# Antibody Fv variants against UPF0248 protein MMP0286

Target, MMP0286 from Methanococcus maripaludis: MLKELINKLLWHPDYNPEDYIINYLHRGAENDEKSVPLKNIVIEDSFLVFDETHIPFHRILEIVNTKTGEIIYKKR

Starting Fv: VH: QLQLQESGPGLVKPSETLTLTCTVSGGSISNEEDTWVWIRQPPGKGLEWIGHIYAGGFAEYNPSLKSRVTVSVDTSKNQFSLKLNSVAATDTALYYCARDYIDDDGKTEMIWGQGTLVTVSS VL: QSALTQPASVSGSPGQSITISCTGTSSDPERFNSISWYQQHPGKAPELMIYKVSERQSGVSDRFSGSKSGNTASLTISGLQAEDEADYYCSSYDSHEKFVFGGGTKLTVL

This is the structural model for those sequences.
């Protein structure tokens, strides 16, 4: 489900990856949350990968459209 | 109650490969929120992180050991393992496995095994 | 060695407060928001006492408190008791989630 959503935002023609950020749990970041632009990531199995960092999908907290402010995924 | 138990040889000869296994009971090794950790403590010395592996199979290692170490998961046996190649006397230590857990709010838990002593001697 | 430096030993008398420092040698400021403290009695596995600088693990006495200032984290033990005599380790994660322990501090209760 989450992998399919992220792939849609990355590759589906109705979506522009530059419009989205992913907020994820990161120990040491302010409020334990850190952001990465969707355009900067690749998916490997169940991990987000960027700058040699691997973030497991279960640490994804929300995905936000930065142009509209819409939260399109939120982990409860 | 989730519990961890290390197993493996107590004595290994120099230049051989050390293999240790941690058996997880009272819980599943496949929980996404868990990271499975190896730590060692040479006699009379401090704790040293060896490496860890996420439930999805990605592992990270202490740079000082990275060339010799592999951590892996066997979900069918509810176990994770440490392989340390080319051991020397300086690898003599008490070896711990551990479970590192963090929830969505950053609440952290750490559960340790009891440790197993490994001596490297000719 | 370790990116986290601790004094080798500290001591105090029963009823006093003592502080154990954990100082970073890294330029990674995120490291100091993820400081944890472990207590290890002789012959036993370490136990997590404090995480996220100041959050006490369930069951840990409020005599144990954590704080940070700049690149130094501190564990303070108030009302020192004989059973507090142990080795104490700080730990943290770097910005790539790699784990590190400080060198450890032996606490002696006089």
């Amino acid at each position: 489900m989450l992998k399919e959503l992220i792939n849609k935002l990355l590759w589906h023609p109705d979506y522009n990856p530059e419009d989205y950020i992913i907020n994820y749990l990161h120990r040491g970041a302010e409020n334990d949350e850190k952001s990465v632009p969707l355009k900067n990531i690749v998916i490997e199995d169940s991990f987000l990968v960027f700058d040699e960092t691997h973030i497991p999908f279960h640490r994804i907290l929300e995905i936000v459209n930065t142009k509209t402010g819409e939260i399109i995924y939120k982990k409860r | 109650q989730l519990q961890l138990q290390e197993s493996g040889p107590g004595l290994v000869k120099p230049s051989e490969t050390l293999t240790l296994t941690c058996t997880v009971s009272g819980g599943s090794i496949s929980n996404e929120e868990d990271t499975w950790v190896w730590i060692r403590q040479p006699p009379g010395k401090g704790l040293e992180w060896i490496g860890h592996i996420y439930a999805g199979g990605f592992a990270e290692y202490n740079p000082s050991l990275k060339s010799r170490v592999t951590v892996s998961v066997d979900t069918s046996k509810n176990q994770f393992s440490l392989k340390l190649n080319s051991v020397a006397a300086t690898d003599t230590a008490l070896y711990y496995c551990a479970r590192d857990y963090i929830d969505d709010d950053g609440k952290t838990e750490m559960i340790w095994g009891q440790g197993t002593l490994v001596t490297v001697s000719s | 060695q370790s990116a986290l430096t601790q004094p080798a030993s500290v001591s105090g008398s029963p009823g006093q407060s003592i502080t154990i420092s954990c100082t970073g040698t890294s330029s990674d400021p995120e490291r100091f928001n993820s400081i944890s403290w472990y207590q290890q009695h002789p012959g036993k596995a370490p136990e997590l006492m404090i995480y996220k600088v100041s959050e006490r693990q369930s069951g840990v006495s409020d005599r144990f408190s954590g704080s940070k200032s700049g690149n130094t984290a501190s564990l303070t033990i108030s009302g020192l008791q004989a059973e507090d005599e142990a080795d104490y380790y700080c730990s943290s994660y770097d910005s790539h989630e790699k784990f590190v322990f400080g060198g450890g501090t032996k606490l002696t209760v006089l």

The site centres on the target's His26–Arg27–Gly28 loop, with Leu25, Asp32 and Lys34, and extends to Phe47, His54, the helical His58 and Arg59, and Lys75. Binder residues are marked VH or VL, and unmarked residues are the target's. Numbering is sequential along each chain.

All structures and effects here are computed, not measured, and real binding may differ. Each variant is made from and compared with the template, the best design so far.

1. VH D100Q, VH I102W and VL K52H replace, respectively, a salt bridge to Arg27, packing against Leu25 and Arg27, and a salt bridge to Asp32. With these in place, predicted binding falls sharply, and no reliable pose emerges. Losing two charge pairs is a plausible cause, though the bulky tryptophan may contribute.

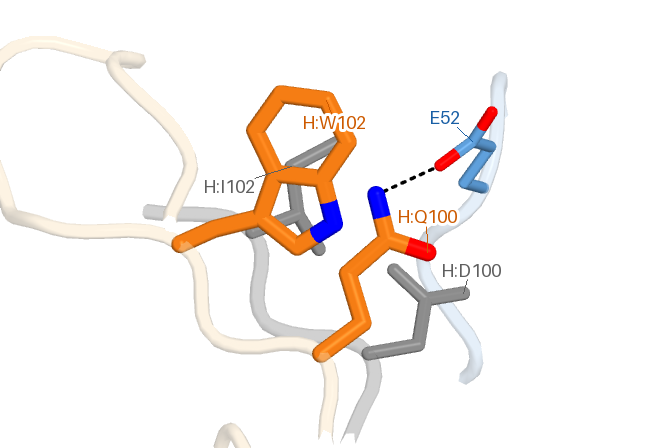
VH I102W and VH D100Q with Glu52, the old binder overlaid on the new pose (old side chains gray, new orange, target blue). In every panel, a dashed line is a polar contact in that particular model; the text goes by what most predictions agree on, which may be fewer bonds.

2. VH D104E lengthens an aspartate that touches Leu61 and pairs with Lys75. With it, the predicted affinity stays about where it was. The glutamate contacts Arg76 instead, and VH Asp105 gains a salt bridge there, so one charge pair seems to substitute for another. The template is unchanged.

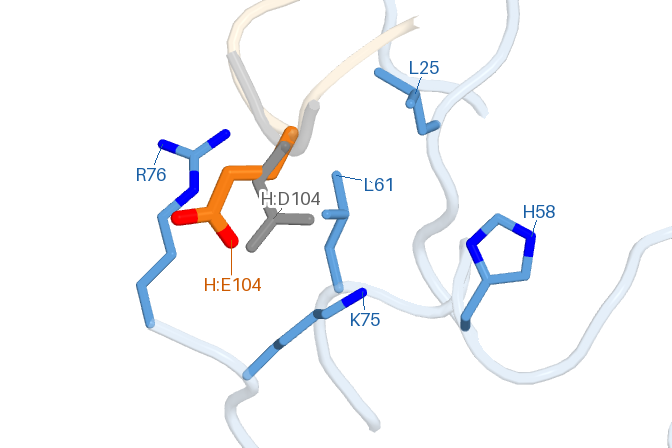
VH D104E with Leu25, His58, Leu61, Lys75 and Arg76.

3. VH T35Q and VH Y54L alter residues that graze Arg59 and rest on Phe47. VL K52H removes the lysine paired with Asp32, and VL D94H changes a residue without steady contact. For this binder, the set is expected to hinder binding severely. The pose is too uncertain to show which replacement matters.

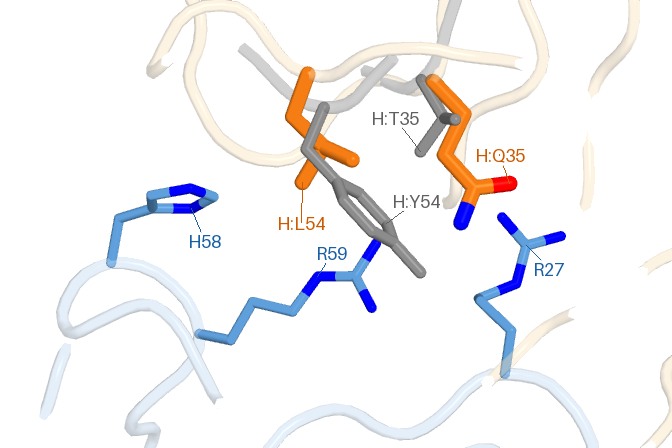
VH Y54L and VH T35Q with Arg27, His58 and Arg59, the old binder overlaid on the new pose.

4. VH E32R and VH E33T replace two acids beside His58, while VH D104F and VL K52Y replace the partners of Lys75 and Asp32. With these in place, modelled binding drops steeply. No dependable pose remains, perhaps because two salt bridges go and the binder becomes more positive near a basic surface.

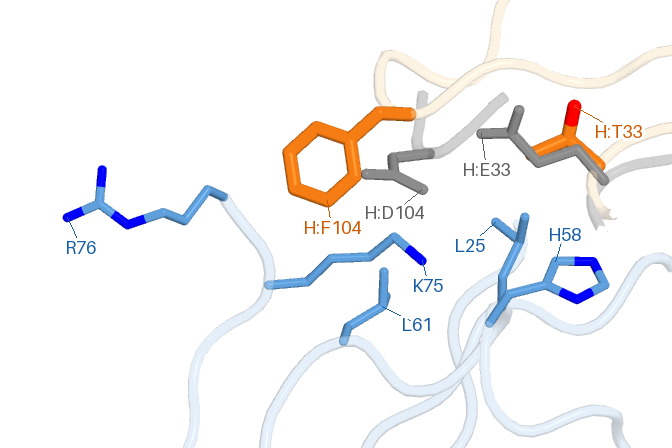
VH D104F and VH E33T with Leu25, His58, Leu61, Lys75 and Arg76.

5. VL E30T replaces a glutamate bonded to His26 and Lys34, and VL S34I enlarges a serine lying against Arg27. VH E33H and VL S95Y alter glancing contacts with His58 and His26. With all four, the computed affinity falls a long way, and the binder's placement is uncertain. A lost Lys34 salt bridge or crowding of the loop could be responsible.

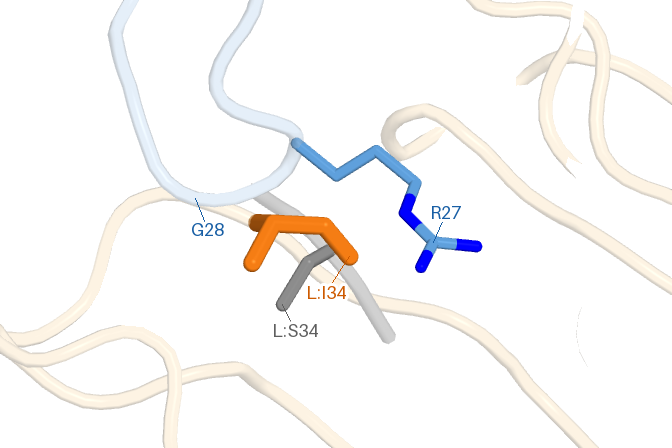
VL S34I with Arg27 and Gly28.

6. VH E32Q neutralises a residue on His58, VH F58S removes a ring lying against Phe47 and His54, and VL D94S changes a residue with no lasting contact. For this binder, the three are predicted to hinder binding greatly. No trustworthy pose results, so lost aromatic packing is only a possible explanation.

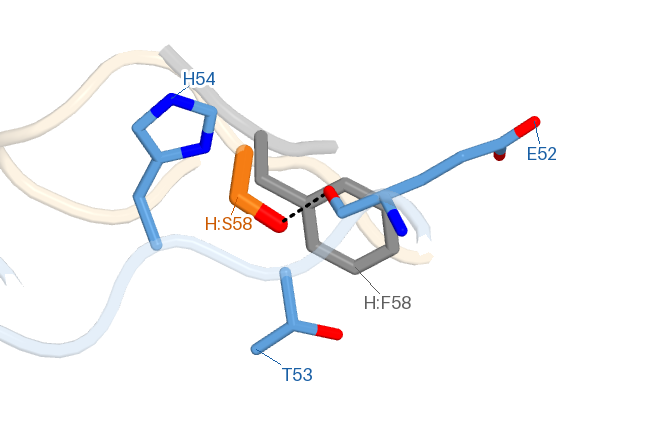
VH F58S with Glu52, Thr53 and His54, the old binder overlaid on the new pose.

7. VH D100E lengthens the partner of Arg27, and VH I102D makes the residue against Leu25 and Arg27 acidic. VL K52D reverses the charge facing Asp32, and VL S95L alters a faint His26 contact. With these in place, predicted binding falls heavily, leaving no clear pose. Repulsion from Asp32 and a charge against nonpolar Leu25 are likely costs.

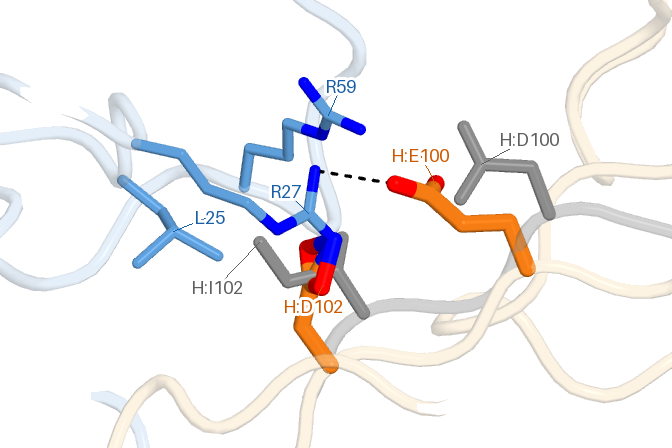
VH I102D and VH D100E with Leu25, Arg27 and Arg59.

8. VH F58H changes the ring on Phe47 and His54, VH D103I a residue brushing Leu25, and VL K52R the partner of Asp32. With these, the expected affinity falls. The new histidine keeps both contacts and hydrogen-bonds to His54, while the arginine keeps the salt bridge but loses its packing. Other contacts shift both ways, giving no clear explanation.

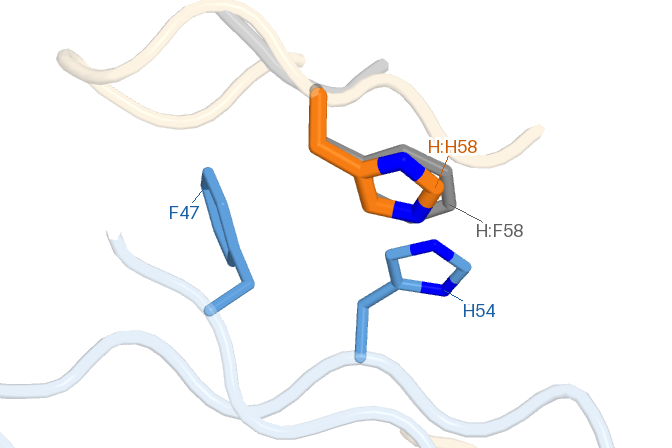
VH F58H with Phe47 and His54.

9. VH E32Q and VH E33H replace the acids beside His58, and VH F58A removes the ring on Phe47 and His54. For this binder, the combination hinders modelled binding. These contacts persist, and VH Thr35 and VH Tyr54 gain hydrogen bonds to Arg59. The cost may lie in alanine's smaller surface or the lost negative charge.

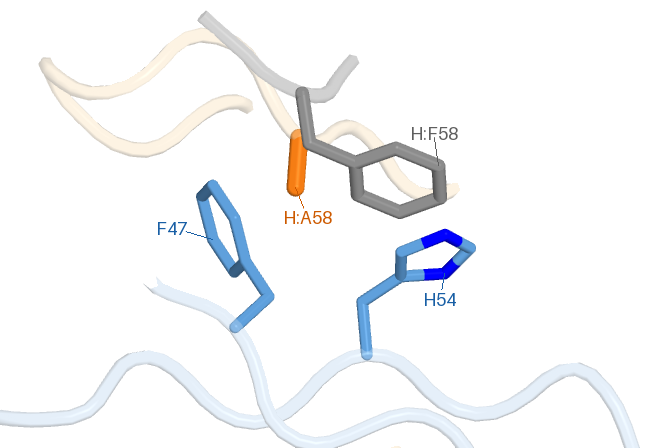
VH F58A with Phe47 and His54.

10. VH T35Y enlarges a residue grazing Arg59, VL E30L removes the partner of His26 and Lys34, and VL S34D puts an acid where serine meets Arg27. With these in place, computed binding falls sharply, and the pose is unresolved. Variant 5 changes the same two VL positions, suggesting that at least one is sensitive.

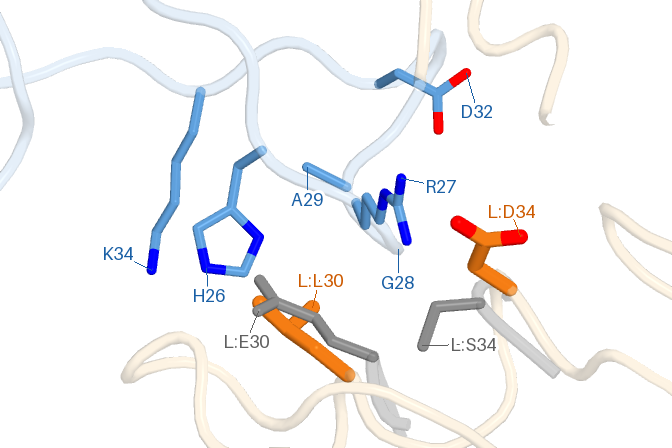
VL E30L and VL S34D with His26, Arg27, Gly28, Ala29, Asp32 and Lys34.

11. VH I102F enlarges the residue on Leu25 and Arg27, and VL H96L removes a hydrogen bond to Thr53. VH E60Q and VL I35L change residues without steady contacts. With these, the predicted affinity rises. The phenylalanine also reaches Asp32 and Arg59, and VL Leu96 rests on Glu52 and Thr53. Broader packing probably helps, though no replacement is isolated. All four enter the template.

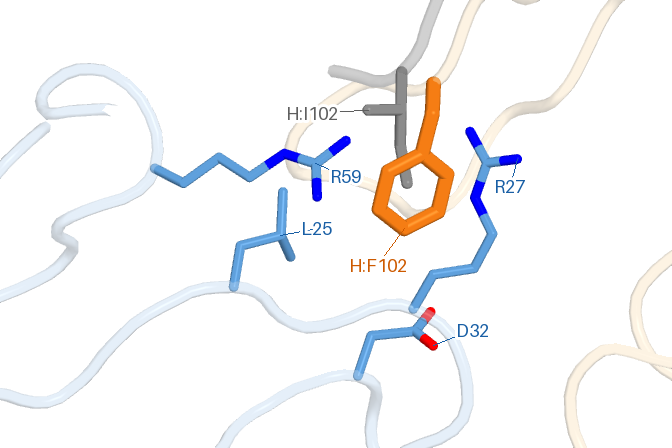
VH I102F with Leu25, Arg27, Asp32 and Arg59.

12. VH F102I removes that ring, and VL L96N replaces the leucine on Glu52 and Thr53. VH E33S alters a faint His58 contact, and VH A55G a residue with no steady partner. For this binder, the set is expected to hinder binding. Their contacts with Asp32, Arg59 and Glu52 disappear, as do two hydrogen bonds from other VL residues to Arg27, which may outweigh gains elsewhere. The template stands.

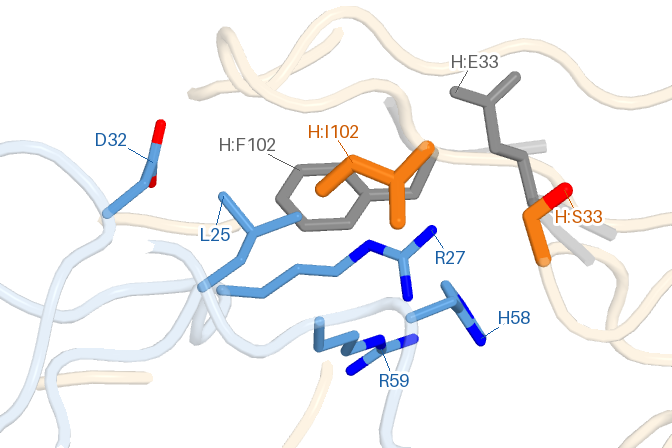
VH F102I and VH E33S with Leu25, Arg27, Asp32, His58 and Arg59.

13. VH F102L replaces the same ring, while VH D100E and VH D103E lengthen the acids that pair with Arg27 and brush Leu25. With these in place, predicted binding stays roughly level. The salt bridge survives, and the leucine covers Leu25, Arg27 and Arg59 but misses Asp32. A new salt bridge from VH Glu33 to Lys75 may compensate. None is carried forward.

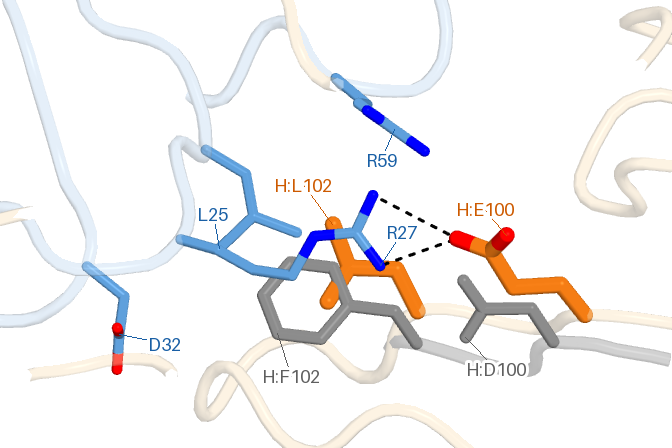
VH F102L and VH D100E with Leu25, Arg27, Asp32 and Arg59.

14. VH T35I, VH D105S and VL F99Q change residues with no steady target contact in the template. With them, the modelled affinity rises. VH Ile35 only grazes Arg27 and Arg59, while VH Tyr54 gains packing against Pro56 and VL Glu97 against Arg27. The benefit may be indirect, and its source is unclear. All three join the template.

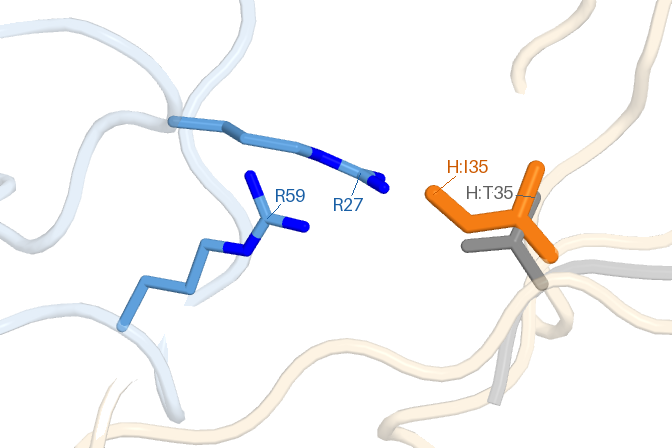
VH T35I with Arg27 and Arg59.

15. VH F102Y adds a hydroxyl to the ring now lying against Leu25, Arg27 and Asp32. For this binder, the replacement is predicted to help binding. Tyrosine keeps that packing, extends it to His26 and Arg59, and hydrogen-bonds to Asp32 and the backbone of His26 and Arg27. As the sole change it accounts for the gain, probably by satisfying polar groups around the ring. It is kept.

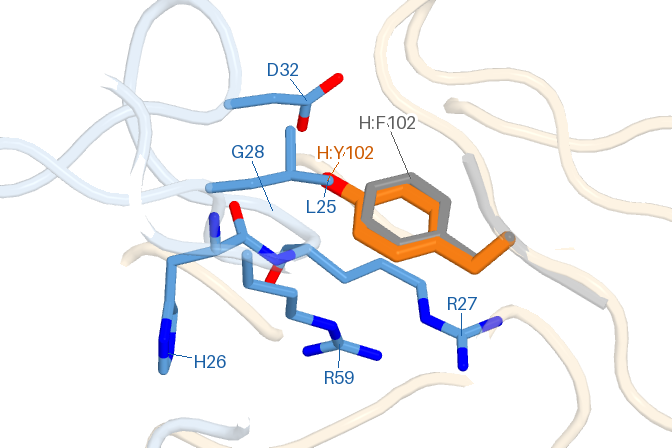
VH F102Y with Leu25, His26, Arg27, Gly28, Asp32 and Arg59.

Variant 15 is the best design overall, with a confidently modelled interface and predicted binding far above the start. It carries VH T35I, E60Q, I102Y and D105S, and VL I35L, H96L and F99Q.

Final Fv: VH: QLQLQESGPGLVKPSETLTLTCTVSGGSISNEEDIWVWIRQPPGKGLEWIGHIYAGGFAQYNPSLKSRVTVSVDTSKNQFSLKLNSVAATDTALYYCARDYYDDSGKTEMIWGQGTLVTVSS VL: QSALTQPASVSGSPGQSITISCTGTSSDPERFNSLSWYQQHPGKAPELMIYKVSERQSGVSDRFSGSKSGNTASLTISGLQAEDEADYYCSSYDSLEKQVFGGGTKLTVL

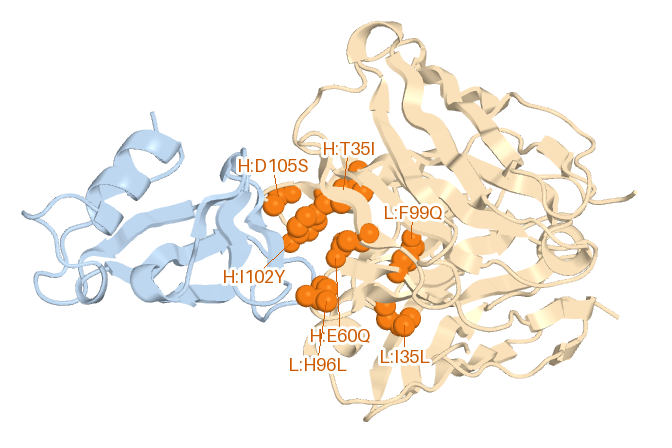
The final complex, with the target pale blue, the binder pale orange and side chains that differ from the start as orange spheres.

The predictions favor a binder that surrounds the Arg27 loop. The clearest preference is for tyrosine at VH 102, which combines broad packing with hydrogen bonds. Arg27 is also held by an acid at VH 100, by VL Tyr93, and by VL Glu97, which pairs with Arg59 too. Around this core, the favored designs keep complementary charges: VL Glu30 for Lys34, VL Lys52 for Asp32, and an acid at VH 104 for Lys75 or Arg76. They also keep VH Glu32 against His58 and aromatic rings at VH 54 and VH 58 against Phe47.

The predictions disfavor sets of replacements that remove the charge at VL 30 or VL 52, put a small or polar residue at VH 58, or place an acid or tryptophan at VH 102. Each of these comes only alongside other changes, so its individual cost is uncertain.